# A minibinder against a helical face of serine acetyltransferase

The target is a bacterial serine acetyltransferase, an enzyme of cysteine biosynthesis. The site is a helical surface where hydrophobic side chains lie among lysines and arginines.

Target sequence: MRRKAEKIMDKAHMYYMRKCYKRALLYTNILRIVFACDIPAEVQFSQSAQLVHNGLGCVFHPKTVVGDNCKIYQNVTLGGNGKIINGKPITGAPTLEQNVAIFAGACVLGPIIIGHDSIVGANAVVTKDVPPHSLVVGNPAVIKELTFEYNFE

Starting binder, 83 residues: GYDLTNPEDVARLLEIAREIVREIARQYVERNGGKRYKSIEEFREDLEDLMAFLREEMIENADGYDEFYQQVLDVALEELGLA

Here is the predicted structure of the unmutated complex.
């Protein structure tokens, strides 16, 4: 069952894709003001993925991609890295493959890929690509082999 | 959901509407080279979208909706400097 913030986010993206940019902005304003989550309409968020706790405290970069069956907890940042190389900003945002869980307070930064069937632990700070089937914890992040199953339901 | 026959719910919805209108106005200024809305007619489409959202997604008991609509319009006129 789709949560209210998830429905509003989906509608914002739908209006963005239809080039109804003013209406898309209305929906993103509502997300920010009513649900305290900052998810631009451009974000590609799978309809099978979840914003736990209605995305409370989440901030996503516009170019973020969240794959199927992902589960994103509260206070998660999916952002750029702010780096400038040769006078040009490094653009891009995280891509989460399918079946990725991002636990509360984690920061996933830069144009990196979180491989499928991986878990990013609470408050982890991830700035490098993560292979599939990984558990990523800590700051600085340590990547380990995932040895347990997680219930994405 | 919000009940429009409950004054506390109306007050809460009006504050939410005020914040949304304020943000819409800020975004309009940014997109239009610093220019503000010059008339309520320029804001009409945004008002209708906002009201449709509130009615569809936040209001459970819409008894008194026409009065509430006018209250939101009054808030918008204030925030846009058109009152």

All structures and outcomes here are computed predictions, and none has been checked by experiment.

In the starting model, binder helix 1 lies against the target's Leu25, Asn29, Arg32 and Ile33. Helix 2 sets Phe53 against the target's Ile8, Tyr27 and Ile30, and pairs acidic side chains with its Lys11, Lys22 and Arg23. Each round edits the best design so far and is compared with it.

## Along the two binder helices

Round 1. How does I20F change binding to the target?

Result: It erodes predicted binding and is dropped.

Binder Ile20, on helix 1, rests against target Ile33. With phenylalanine there, the binder cannot be placed reliably. The ring may be too bulky, but there are no dependable new contacts to show it.

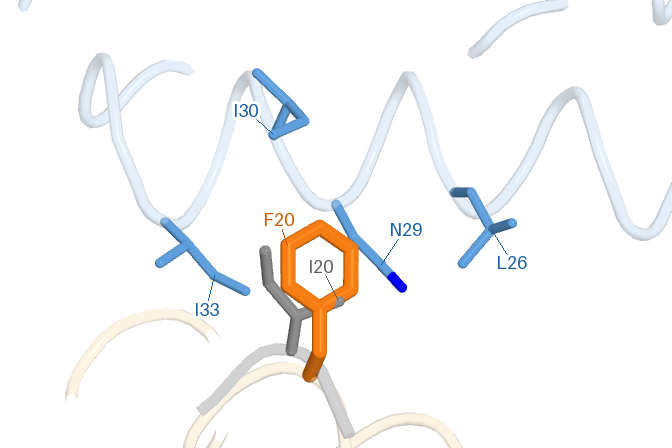
I20F near target Leu26, Asn29, Ile30 and Ile33, with the old side chain gray, the new one orange and target residues blue. Only one of the repeated predictions is pictured each time, with dashes for its possible hydrogen bonds; the description keeps to bonds found in a majority of the models.

Round 2. Is the E57R variant a stronger binder than the best design so far, or a weaker one?

Result: A far weaker one, by prediction, so it is set aside.

Binder Glu57, on helix 2, forms a salt bridge with target Lys11, whereas the variant has no trustworthy docked position. Arginine puts a positive charge near the target's lysines, so repulsion is a plausible cause.

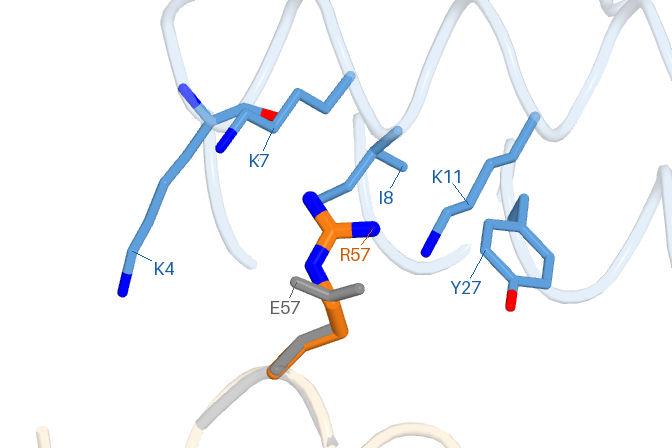
E57R beside target Lys4, Lys7 and Lys11.

Round 3. Does Q27M/D49F damage binding?

Result: It does; modelled binding suffers, and neither edit stays.

Binder Gln27 touches target Leu25 and hydrogen-bonds to Asn29, while binder Asp49 pairs with target Arg23. The hydrophobic replacements cannot reproduce those polar interactions, and the variant's placement is uncertain. Either edit could be responsible.

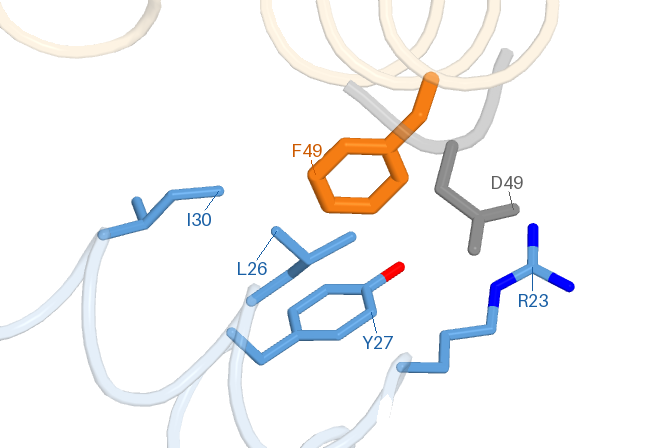
D49F with target Arg23, Leu26, Tyr27 and Ile30.

Round 4. Could we order I16A/Q27I without worrying about losing binding?

Result: No, binding is expected to drop, so we keep the starting design.

Alanine shortens binder Ile16, which only grazes target Val34, and isoleucine cannot make binder Gln27's hydrogen bond to target Asn29. No reliable complex emerges. Gln27 is a suspect again, although neither round isolates it.

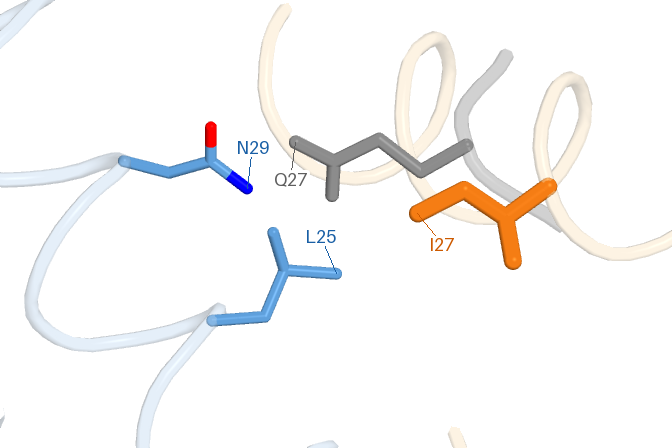
Q27I beside target Leu25 and Asn29.

## Around target Leu26 and the flanking charges

Round 5. For binding, is I24V an upgrade or a downgrade?

Result: A large predicted upgrade, giving a new best design so far.

On binder helix 1, Ile24 only brushes target Leu26 and Asn29, yet the smaller valine nestles against both. Binder Arg31 now reaches target Leu25, Glu42 gains a backbone hydrogen bond with target Lys22, and Asp49 hydrogen-bonds to target Tyr27. Salt bridges from binder Glu45 to target Lys22 and from Glu57 to target Lys11 disappear. Removing one carbon seems to let both helices settle differently.

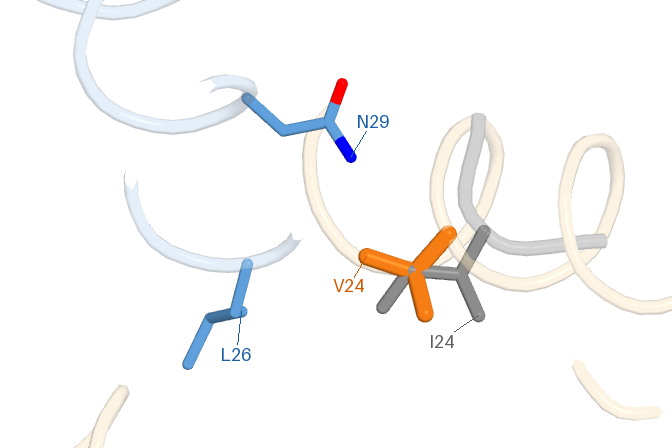
I24V with target Leu26 and Asn29.

Round 6. What does E45Q/E57Q do to binding?

Result: It weakens computed binding, so both glutamates stay.

Binder position 45 goes from glancing to closer contact with target Arg23. Binder Gln57 keeps the glutamate's packing and backbone hydrogen bond with target Lys4 but loses its salt bridge to Lys7. Glutamine is nearly the same shape as glutamate, which points to lost charge at one or both positions.

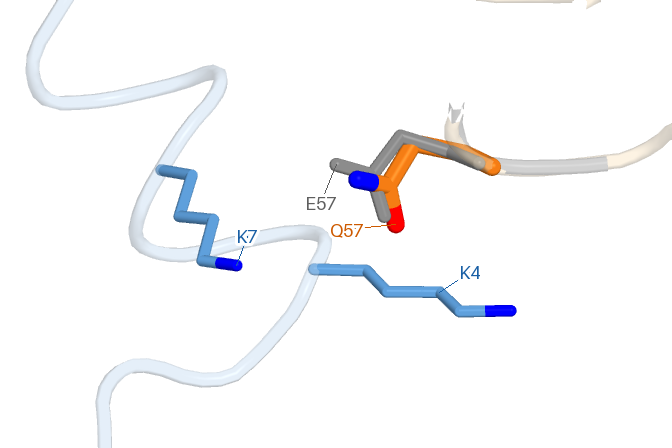
E57Q beside target Lys4 and Lys7.

Round 7. Which better describes D46M/E56D, a stronger binder or a weaker one?

Result: A much stronger one in the model, and both edits carry forward.

On binder helix 2, Asp46 hardly reaches target Lys22, Arg23 and Leu26, whereas methionine lies against them all. Binder Leu50 also meets target Leu26, though the recent Arg31 and Glu42 contacts go. Binder position 56 loses its faint touch on target Lys11. Methionine may help by covering the leucine and the carbon stems of the basic side chains, but it is not tested alone.

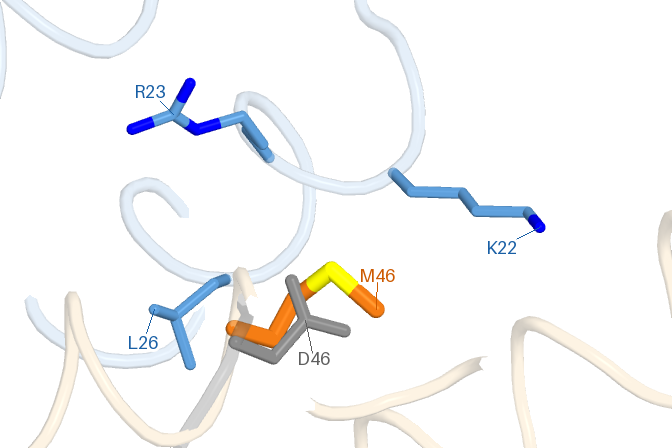
D46M among target Lys22, Arg23 and Leu26.

Round 8. Does V24N/Y28D harm binding?

Result: It doesn't; predicted binding is about level, and the best design so far stands.

Binder Asn24 still touches target Leu26 and adds hydrogen bonds to its backbone and to Asn29. Binder Tyr28 leans on target Lys22, which aspartate only skims, and binder Leu50 leaves target Leu26. Gains and losses may cancel.

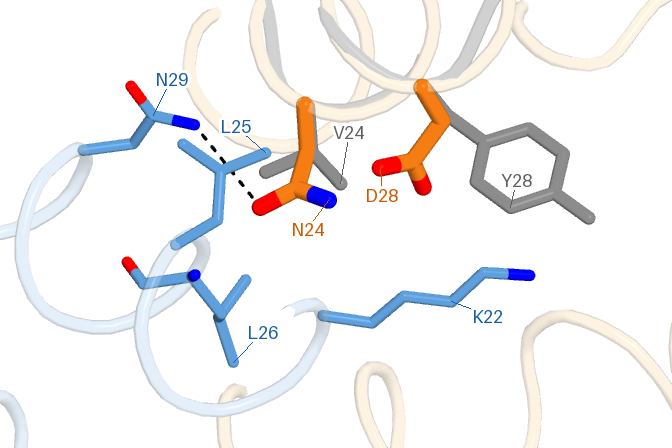
V24N/Y28D with target Lys22, Leu25, Leu26 and Asn29.

## From target Leu25 to Phe35

Round 9. Can we order E23R/M46Q without fear of losing binding?

Result: Yes, binding is predicted to improve, and this becomes the best design so far.

On binder helix 1, Glu23 touches target Asn29. Arginine hydrogen-bonds to it and lies along target Arg32 and Ile33, despite the nearby like charge. Binder Gln46 gives up methionine's packing on target Arg23, keeps Lys22 and Leu26, and hydrogen-bonds to the Lys22 backbone. Binder Ile20 and Val24 gain target Asn29 and Leu25 respectively, and Glu42's backbone bond returns. Added hydrogen bonding may explain the gain, though the edits cannot be credited separately.

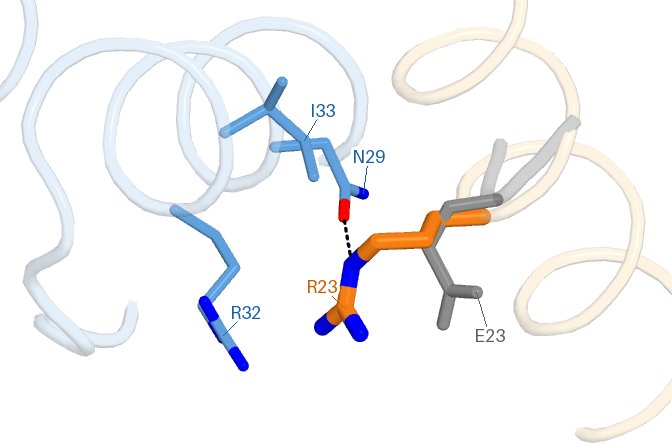
E23R beside target Asn29, Arg32 and Ile33.

Round 10. Is I20L/R31D a step up for binding, or a step down?

Result: A predicted step down, and it is not kept.

Binder Leu20 meets target Asn29, Ile30 and Ile33 as isoleucine does, while Asp31 loses arginine's slight contact with target Leu25. Binder Val24 also parts from target Leu25, and Met58 from target Val34. Altered branching or charge may shift how the binder sits.

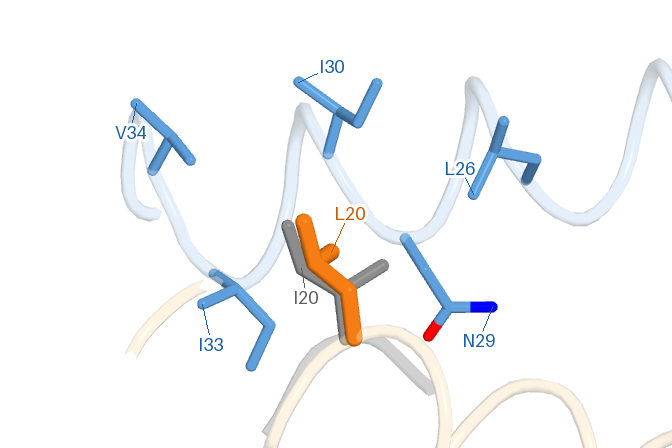
I20L among target Asn29, Ile30, Ile33 and Val34.

Round 11. How does R31E alone affect binding?

Result: It leaves modelled binding about as it is, and Arg31 stays.

Either side chain only grazes target Leu25. Binder Ile20 loses target Asn29 and Met58 loses target Val34, at little apparent cost. Tolerance of an acid here casts suspicion on I20L in the previous round, although aspartate and glutamate need not behave alike.

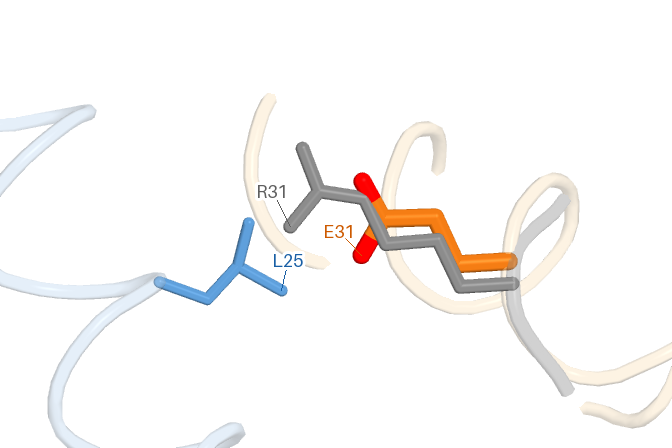
R31E beside target Leu25.

Round 12. Does I16P/F53L make a stronger binder or a weaker one?

Result: A far weaker one, as computed, and it is discarded.

Binder Phe53 now sits among target Ile8, Ile30, Val34 and Phe35, while Ile16 brushes target Ile33 and Val34. The variant cannot be docked with confidence. Leucine may underfill the ring's space, and proline may disrupt helix 1.

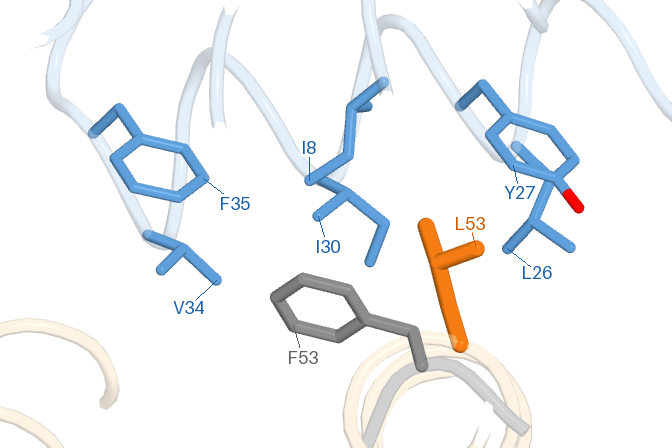
F53L among target Ile8, Ile30, Val34 and Phe35.

Round 13. Does V24H hurt binding?

Result: It doesn't; predicted binding holds steady, and valine is retained.

Binder His24 keeps valine's contacts with target Leu25 and Leu26 but not Asn29. Neighbours adjust: binder Arg23 shifts its packing from target Ile33 to Asn29, and Gln46 gains target Arg23 while losing its bond to the Lys22 backbone. Since histidine fits, size alone probably does not explain isoleucine's poorer showing here.

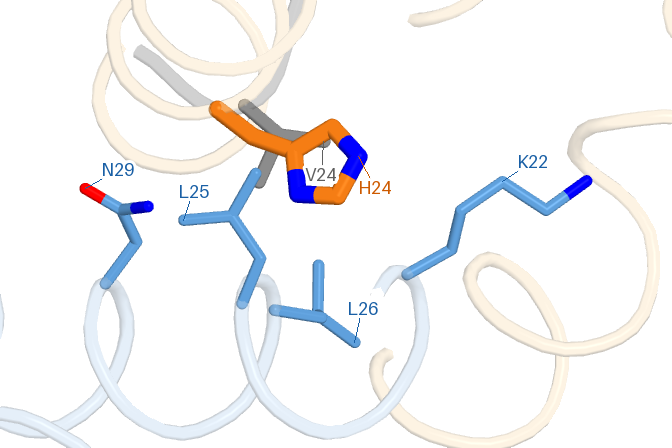
V24H with target Lys22, Leu25, Leu26 and Asn29.

## Binder helix 2 and its neighbours

Round 14. Could we order I16N/F53T and count on keeping binding?

Result: No, binding is expected to fall sharply, and both edits are dropped.

Small, polar threonine replaces the binder's ring in the target's hydrophobic patch, and asparagine replaces binder Ile16 near target Ile33 and Val34. No dependable bound arrangement appears. Lost hydrophobic packing is a likely cause, with each edit's share unknown.

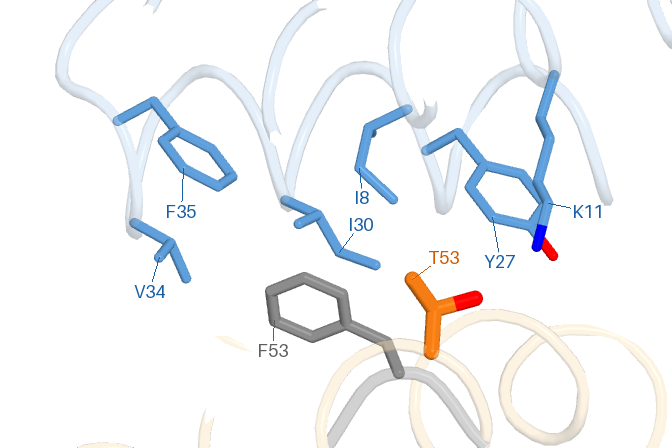
F53T with target Ile8, Ile30, Val34 and Phe35.

Round 15. For binding, is Q27E/Q46H an upgrade or a downgrade?

Result: A large predicted downgrade, so both glutamines stay.

Binder Glu27 preserves the contacts with target Leu25 and Asn29. Binder His46 keeps those with target Lys22 but loses Leu26. The contacts that binder Ile20, Val24 and Glu42 gained in round 9 vanish, while Arg31 regains target Leu25. These modest shifts do not fully explain so large a fall.

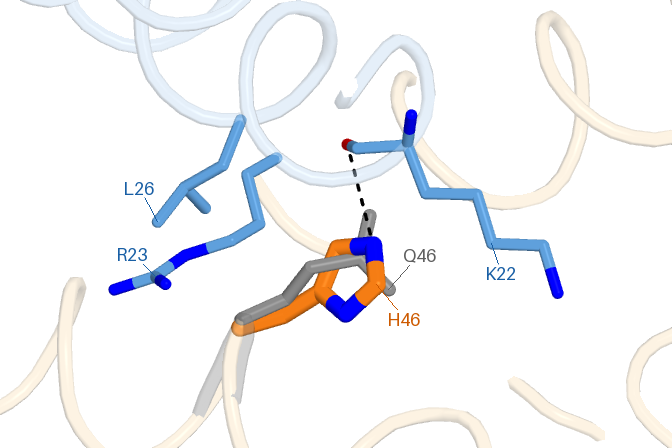
Q46H beside target Lys22, Arg23 and Leu26.

Round 16. What happens to binding with V24I/Q46K?

Result: Computed binding erodes badly, and the pair is set aside.

Binder Val24 and Gln46 both touch target Leu26, and with both replaced the binder's position is uncertain. Isoleucine reverses the edit of round 5, and lysine may be repelled by target Lys22 and Arg23.

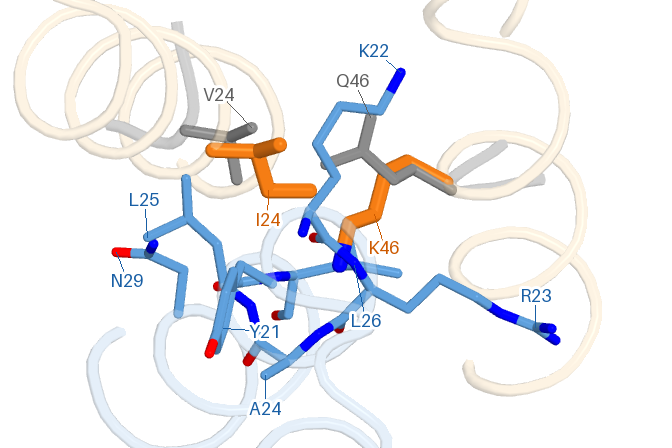
V24I/Q46K with target Lys22, Arg23, Leu25, Leu26 and Asn29.

Round 17. Is E45K/F53I stronger or weaker than the best design so far?

Result: Far weaker, by prediction, and neither edit is kept.

Binder Glu45 forms a salt bridge with target Arg23, whereas lysine finds no lasting partner. Binder Ile53 keeps target Ile30 but exchanges Ile8, Val34 and Phe35 for Arg23, Leu26 and Tyr27. Binder Val24 also leaves target Leu25 and Leu26. The binder appears to slip into a poorer fit, even though Glu57 regains target Lys11.

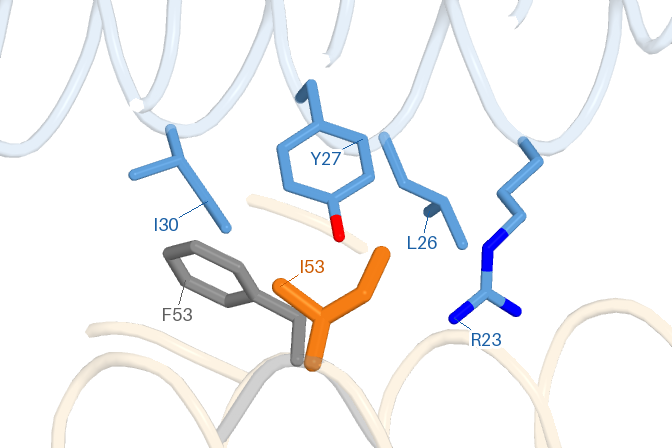
F53I with target Arg23, Leu26, Tyr27 and Ile30.

## The whole interface

The overall best is the design from round 9. It differs from the start by E23R/I24V/D46Q/E56D and is predicted to bind far better.

Final sequence: GYDLTNPEDVARLLEIAREIVRRVARQYVERNGGKRYKSIEEFREQLEDLMAFLRDEMIENADGYDEFYQQVLDVALEELGLA

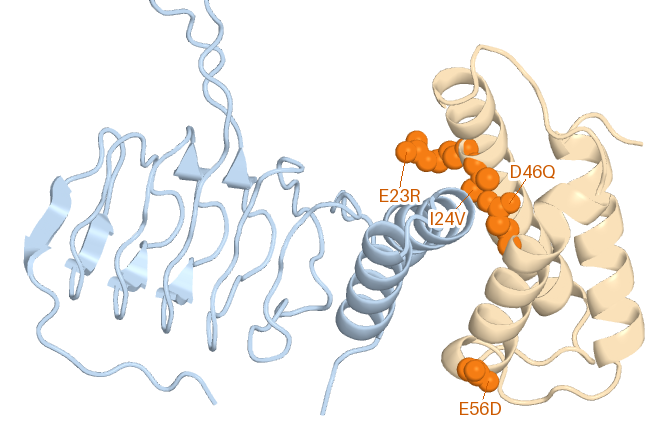
The final complex, with the target pale blue, the binder pale orange and side chains that differ from the start as orange spheres.

What does this target want from a binder? On helix 1, the predictions favor isoleucine at 20, against target Ile30 and Ile33, and valine at 24, against target Leu25 and Leu26. Histidine also serves at 24, as does asparagine alongside Y28D. Binder Arg23 and Gln27 supply long polar side chains that hydrogen-bond to target Asn29.

On helix 2, they favor an aromatic Phe53 in the hydrophobic patch, though it is only ever replaced alongside another edit. Position 46 does best with a flexible, neutral side chain that reaches target Leu26, such as glutamine or methionine. Acids at binder positions 45, 49 and 57 complement target Arg23 and the lysines.

The predictions argue most directly against phenylalanine at binder position 20, isoleucine at 24 and arginine at 57. Paired edits suggest, less certainly, that one should also avoid shrinking Phe53, replacing Ile16 or Gln27, or putting lysine at 45 or 46 opposite the target's basic rim.